# Designing a nanobody against a HicB-like antitoxin domain protein

Target sequence: MYTYKIHLHKEAEGGYTVSVPALPGCITYGEDVDEAISMAKEAIELYIEELQARGESVPDDRNTLEYSLNLEMA

Starting nanobody: EVQLLESGGGEVQPGGSLRLSCAASGFTVSSSHMSWYRQAPGKQREWVSIILSSGGTYYAESVKGRFTISRDNAKNTLYLQMSSLRAEDTAVYYCARSNGKIIVALVEDLFYWGQGTLVTVKP

The predicted pose of the binder on its target:
């Protein structure tokens, strides 16, 4: 079982680009959030399969936390 | 018919710069996701950079800050401006096209590829 954090970026033209911080070069797109997540899952599976076929270790980011820090500047 | 033709490779000294070009035909560069990959002798092909159809750009950590991907829609051409070149940048560079929702992956057969252009960084 693998867990990966994903980052969705809303595009000015519509849709979302997804990147996977633990898997460099794993980038997908969806027209809405649900599609973007679905495409990211498929791309992550392909990425892992390729790493395993190459005999490379599969990165895991379960010990990394993400946090949104709010600041007031005035 | 989709065709991609890389050019601009050559020999350069460390710290030098080159601009690679990828002339595209059979499709519009601005409507596709366009990538650069490279393959050093004896190594597997690795992703370098991508420019999305939206204009968003992403870079491999090893080239971030030194390489810039761009395109000229009027000339239907993709570019890679390389600076601060190092010996480890020596490779055959390929441009690639993707139209699917899986934009960048390690699986080479999912993309249209050019024939490549050789960049050699000499000591």
């Amino acid at each position: 079982m693998y867990t990966y954090k994903i980052h969705l970026h809303k595009e000015a033209e519509g849709g979302y680009t997804v990147s996977v911080p633990a898997l460099p070069g794993c980038i997908t797109y969806g027209e809405d959030v649900d599609e973007a997540i679905s495409m990211a899952k498929e791309a992550i599976e392909l990425y892992i399969e390729e790493l395993q076929a190459r005999g490379e270790s599969v990165p895991d980011d379960r010990n990394t936390l993400e946090y949104s820090l709010n600041l007031e500047m005035a | 018919e989709v065709q991609l033709l890389e050019s601009g490779g050559g020999e350069v000294q460390p710290g030098g710069s080159l601009r690679l070009s990828c002339a595209a035909s059979g499709f519009t560069v601005s409507s596709s996701h366009m990538s650069w990959y490279r393959q050093a002798p004896g190594k597997q092909r690795e992703w370098v950079s991508i420019i999305l159809s939206s204009g968003g750009t992403y870079y491999a950590e090893s080239v971030k800050g030194r390489f810039t991907i761009s395109r000229d829609n009027a000339k239907n051409t993709l570019y890679l401006q390389m600076s601060s070149l190092r010996a480890e940048d020596t490779a055959v560079y390929y441009c690639a096209r993707s139209n699917g929702k899986i934009i960048v992956a390690l699986v080479e057969d999912l993309f249209y590829w050019g024939q490549g252009t050789l960049v050699t960084v000499k000591p």

The site on the target, a HicB-like antitoxin domain-containing protein, spanned strand residues (H9, E11, T17, S19 and C26 to Y29), a loop at P24 and G25, and a helical face from E42 to R54. Numbering is sequential along each chain and follows no antibody scheme.

All structures and outcomes here came from computational prediction and scoring of the interface, not from measurement. Each step mutated the best design so far, called the reference. The first reference was the starting nanobody, which the model could not place reliably on the target.

## The helical face and the G25 loop

Step 1 introduced H33W in CDR1, G56T in CDR2 and L106I in CDR3, where the old contacts were unknown. The variant ranked better and became the reference. It settled into a defined position, with W33 against target I27, T28 and Y29, and T56 hydrogen-bonded to target E11. I106 lay against Y47, E50 and L51 of the target helix and made a backbone hydrogen bond to R54. A broader ring and a new hydroxyl plausibly helped, but the three mutations shared the credit.

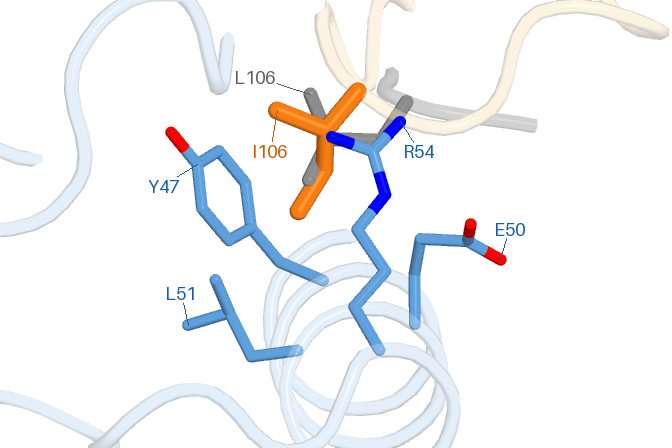
Binder L106I near target Y47, E50, L51 and R54, with the old side chain in gray, the new one in orange and target residues in blue. Each close-up shows one of several predicted models, with close polar atoms joined by dashes; the text counts only contacts that most of the models share.

Step 2 made the reversion I106L alone, at the residue resting on target Y47, E50 and L51. Predicted affinity was about the same, and the reference kept I106. Leucine preserved those contacts and the backbone bond, and also leaned on target R54. This patch seemed to accept either aliphatic isomer, which suggested that the earlier gain owed more to W33, T56 or both.

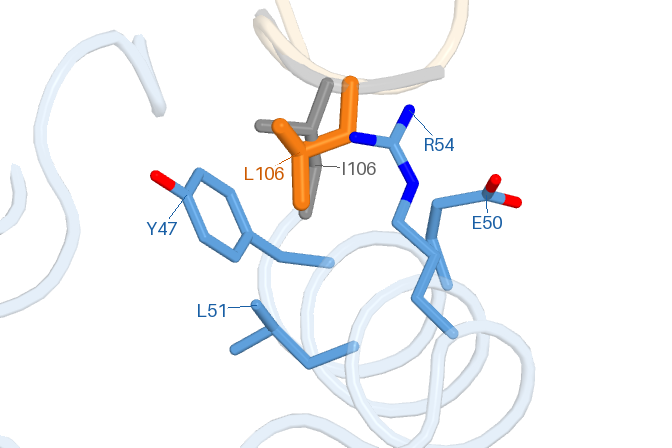
Binder I106L beside target Y47, E50, L51 and R54.

In step 3, A105L enlarged a CDR3 residue that sat against target G25 and shared a main-chain hydrogen bond with it. By the model, this design was less likely to bind. It had no dependable placement, perhaps because the two backbones came too close to leave room for leucine.

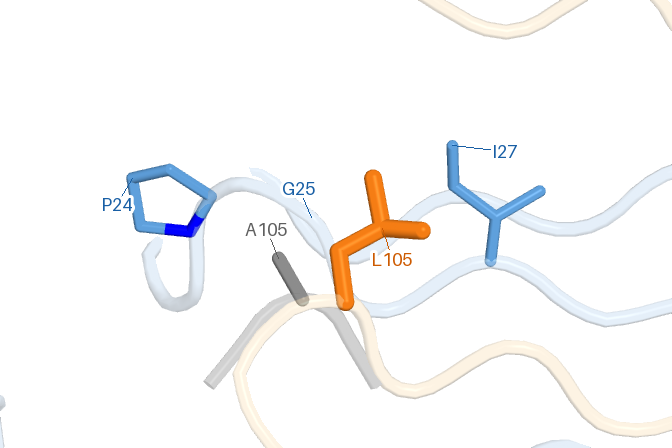
Binder A105L with target P24, G25 and I27.

## The strand surface and its neighbours

Step 4 combined W33A, Y58D and I106T. W33 had covered target I27 to Y29, Y58 in CDR2 had lain over target T17, S19 and I27, and I106 had met the helix. The combination ranked worse and could not be positioned with confidence. Removing nonpolar surface from three patches at once was a likely cause.

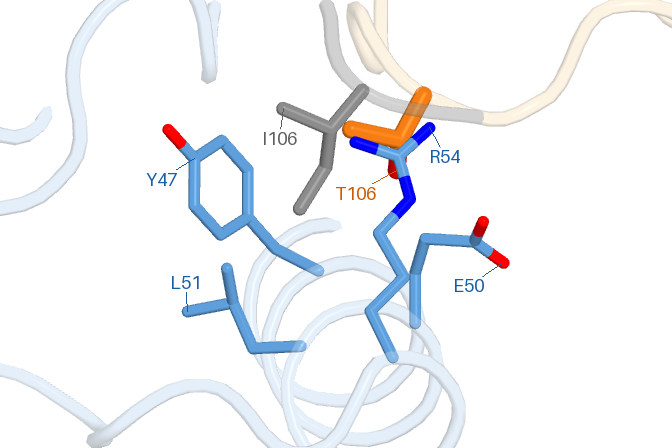
Binder I106T among target Y47, E50, L51 and R54.

Step 5 brought in W33N, S54K, K101S and V107W. Besides the strand contacts of W33, these involved the hydrogen bond from S54 to target E11, the packing and main-chain bond of K101 with target Y29, and the contact of V107 with target E50. Predicted affinity fell. No clear binding mode emerged, so any attraction between the new lysine and target E11 was apparently too little to offset the other changes.

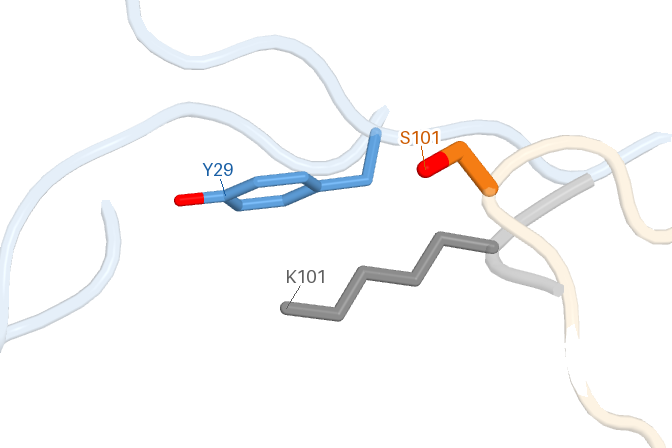
Binder K101S next to target Y29.

Step 6 was the single mutation Y58N, which replaced the ring lying across target T17, S19 and I27. It ranked worse, and the nanobody's placement became uncertain. A short, polar asparagine probably could not cover this surface as tyrosine had, particularly the hydrophobic side chain of target I27.

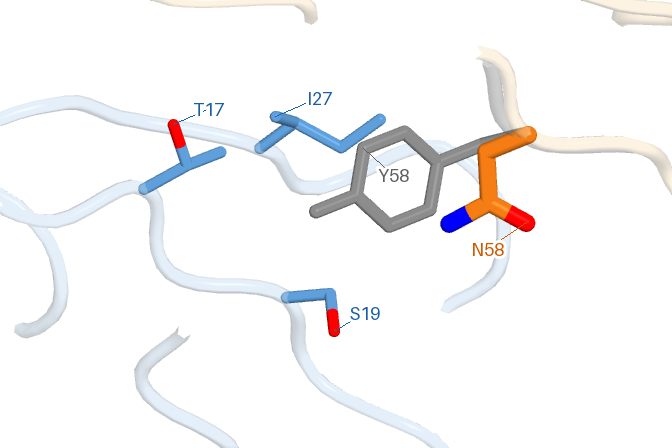
Binder Y58N, laid onto the earlier design's pose, with target T17, S19 and I27.

W33M, K101H and I102G made up step 7. W33 and K101 had both touched target Y29, while I102 had reached from T28 on the target strand to A43 on its helix. The model judged binding less likely and gave no reliable complex. Glycine removes a side chain and loosens the backbone, which may have mattered, although its effect was not isolated.

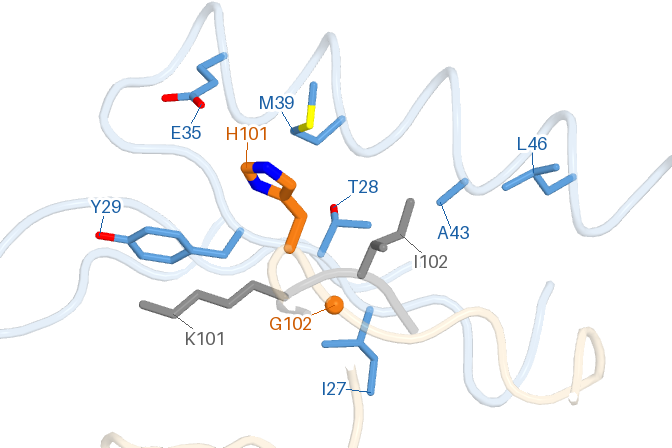
Binder K101H and I102G with target I27 to Y29, E35, M39, A43 and L46.

Step 8 applied W33T, S54H and V104M. The first two positions had engaged target I27 to Y29 and E11, and V104 had nestled against target A43, L46 and Y47. Predicted affinity was far lower. The structure was too uncertain to show why, but a long methionine may have fitted poorly where compact valine had sat, on top of any losses along the strands.

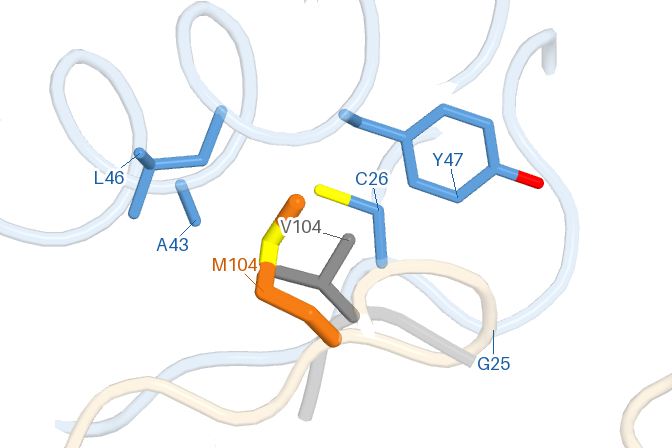
Binder V104M with target G25, C26, A43, L46 and Y47.

## The backbone pairing at target I27

Step 9 joined W33I and Y58V to I103A. Both aromatic residues had rested on target I27, and I103 had paired with it backbone to backbone. The design ranked about level with the reference, which was retained. I33 made no lasting contact, V58 touched only target I27, and A103 kept the main-chain bond. Elsewhere, V104 lost target L46, while K101 gained salt bridges to target E31 and E35. Those charge pairs, or the smaller residue at 103, may have made up for the lost aromatic packing.

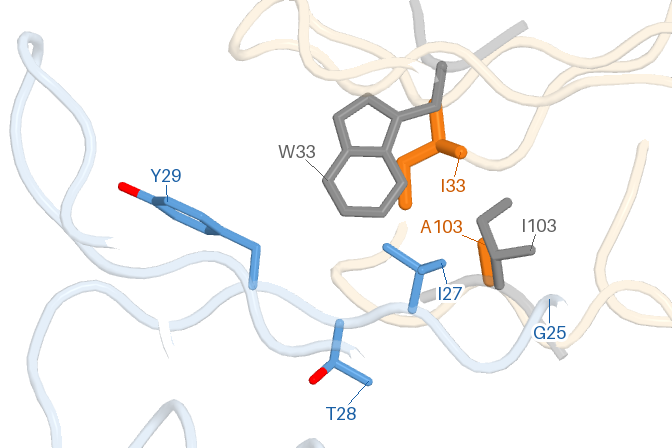
Binder I103A and W33I near target G25, I27, T28 and Y29.

Step 10 tested I103T alone, at the residue whose only contact was that main-chain bond to target I27. Predicted affinity was far higher, and this design became the reference. Threonine showed the same bond and nothing new, so the contacts did not explain the gain. One possibility was that a small hydroxyl-bearing side chain suited the polar backbone of the target strand better than isoleucine did.

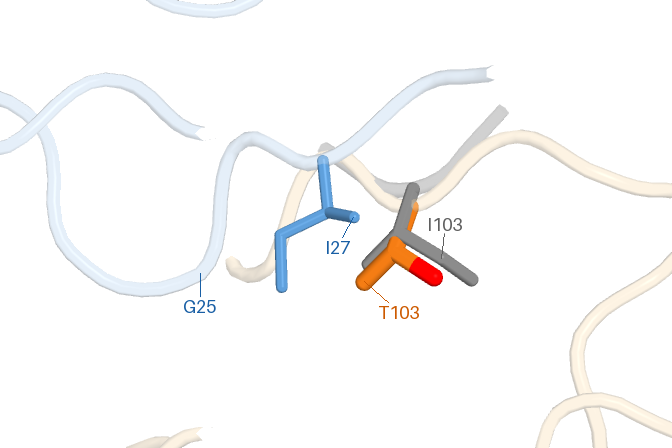
Binder I103T beside target G25 and I27.

In step 11 the mutations were L52P, T103V and V104L. L52 had touched target T17, T103 had paired with target I27, and V104 had occupied the hydrophobic patch on the helix. This variant ranked far worse and lacked a trustworthy pose. Valine resembles threonine in shape but has no hydroxyl, proline can distort a strand, and leucine needs more room than valine, so any of the three could have contributed.

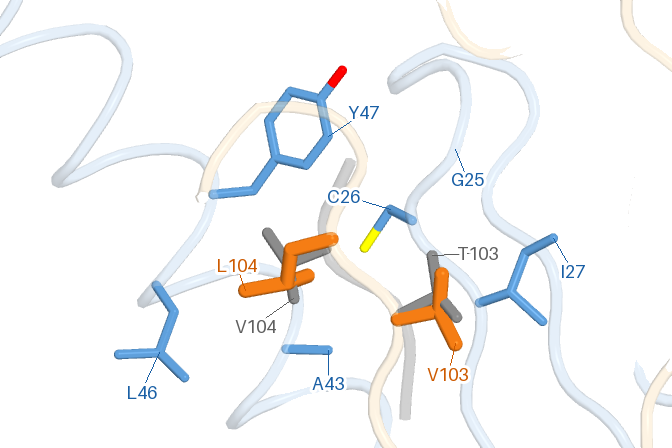
Binder V104L and T103V with target G25 to I27, A43, L46 and Y47.

## Between strand and helix

Step 12 introduced T56Y, Y58D and V104Y. T56 had bonded to target E11, Y58 had covered target T17, S19 and I27, and V104 had met target A43, L46 and Y47. By the model, binding was far less likely. Y56 rested on target H9 in place of the hydrogen bond, D58 only grazed target S19, and Y104 kept target A43 and L46 but lost Y47. New packing of T103 on target I27 and of I106 on target R54 seemingly did not repay those losses.

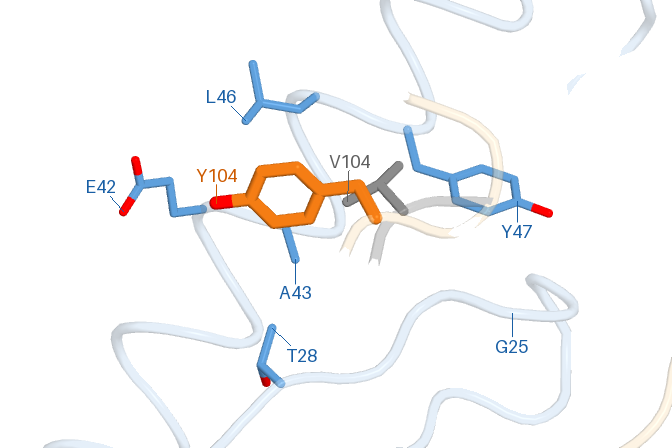
Binder V104Y among target G25, T28, E42, A43, L46 and Y47.

Step 13 combined W33H, A105G, V107I and F111Y. The first three positions had touched target I27 to Y29, G25 and E50, respectively, while F111 had no persistent partner. The ranking was far worse, and the model found no convincing placement. Histidine at 33 was a plausible cause, since the unplaced starting design also carried it, but this step did not separate the mutations.

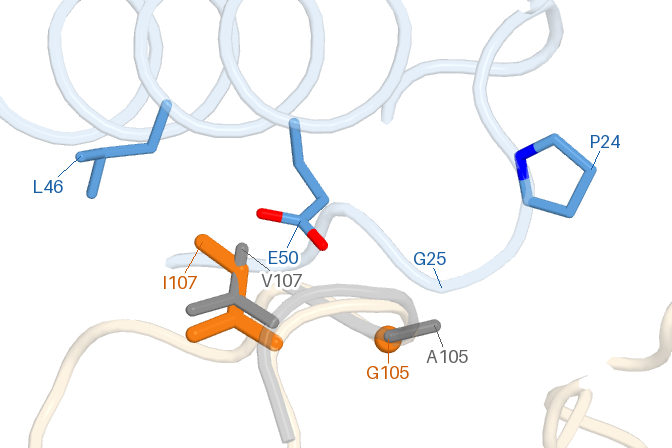
Binder A105G and V107I near target P24, G25, L46 and E50.

W33L, L52Y, I102K and A105H followed in step 14. W33 and L52 had lain on the target strands, I102 against target T28 and A43, and A105 against target G25. Predicted affinity dropped sharply, leaving no pose firm enough to interpret. Histidine at 105 may have crowded the target loop, as suspected for leucine, though the other mutations could also have been costly.

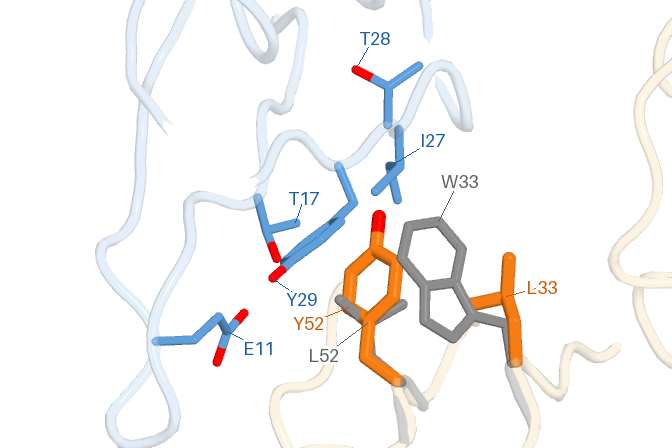
Binder L52Y and W33L, laid onto the earlier design's pose, with target E11, T17 and I27 to Y29.

Step 15 made T103I, V104I and I106L, at the residue paired with target I27 and two that flanked target Y47. The result ranked far worse. All three kept their contacts and L106 added packing on target R54, but I102 lost target A43 and V107 lost target E50. Because leucine at 106 had been neutral alone and T103I undid a large gain, losing threonine was the likeliest cause, perhaps compounded by extra bulk at 104.

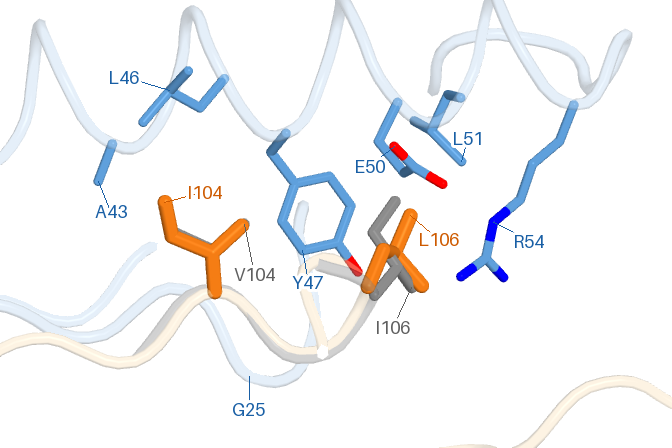
Binder I106L and V104I with target A43, L46, Y47, E50, L51 and R54.

Step 16 applied I102R, A105G, D109G and F111Y. I102 had touched target T28 and A43, and A105 target G25, whereas D109 and F111 had no stable contacts. The design ranked better and became the reference. R102 lay on target T28 without a salt bridge, G105 kept the main-chain bond to target G25, and G109 and Y111 still had no steady partners. T103 gained hydrogen bonds to the backbone of target G25 and I27, while binder I50 lost its contact with target I27 and T56 its bond to target E11. The glycines may have let CDR3 settle so that the threonine hydroxyl could engage. A105G and F111Y had also appeared in step 13, so they did not ensure a gain.

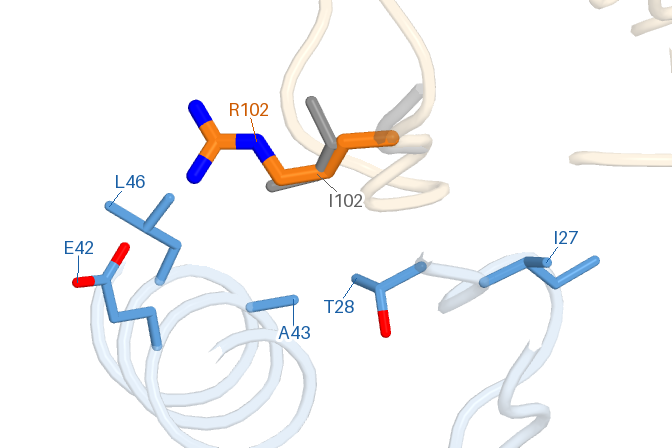
Binder I102R near target I27, T28, E42, A43 and L46.

## The whole interface

The best design came from step 16 and ranked far better than the start. It carried H33W, G56T, I102R, I103T, A105G, L106I, D109G and F111Y. In its confidently predicted interface, framework residues also took part, with Q44 on target R54 and W47 on target P24 and G25.

Final nanobody: EVQLLESGGGEVQPGGSLRLSCAASGFTVSSSWMSWYRQAPGKQREWVSIILSSGTTYYAESVKGRFTISRDNAKNTLYLQMSSLRAEDTAVYYCARSNGKRTVGIVEGLYYWGQGTLVTVKP

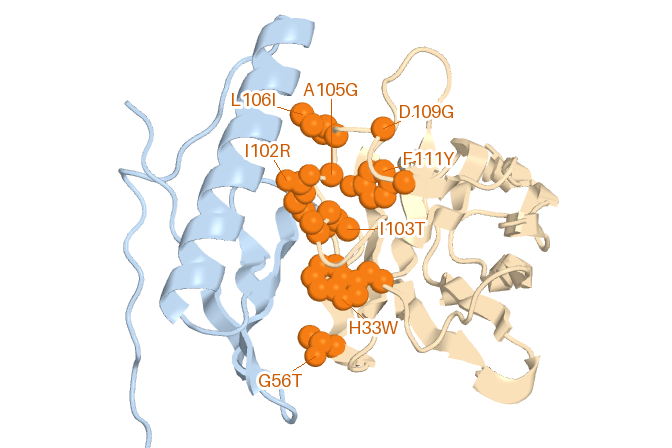
The whole final complex, with the target in pale blue, the binder in pale orange and side chains that differ from the start as orange spheres.

The predictions favored a CDR3 that paired its backbone with target G25 and I27 while laying aliphatic side chains on the helix. Threonine at binder position 103 was the clearest single preference. Around it, the better designs had valine at 104 for target A43, L46 and Y47, alanine or glycine at 105, isoleucine or leucine at 106, and valine at 107. On the target strands they favored aromatic cover from W33 and Y58, with S54 bonding to target E11, although one combination did without both rings at no clear cost.

The predictions argued against a bulky residue at 105, a short polar one at 58, and isoleucine in place of threonine at 103. Side chains larger than valine at 104 also looked best avoided, though they were only tried alongside other mutations.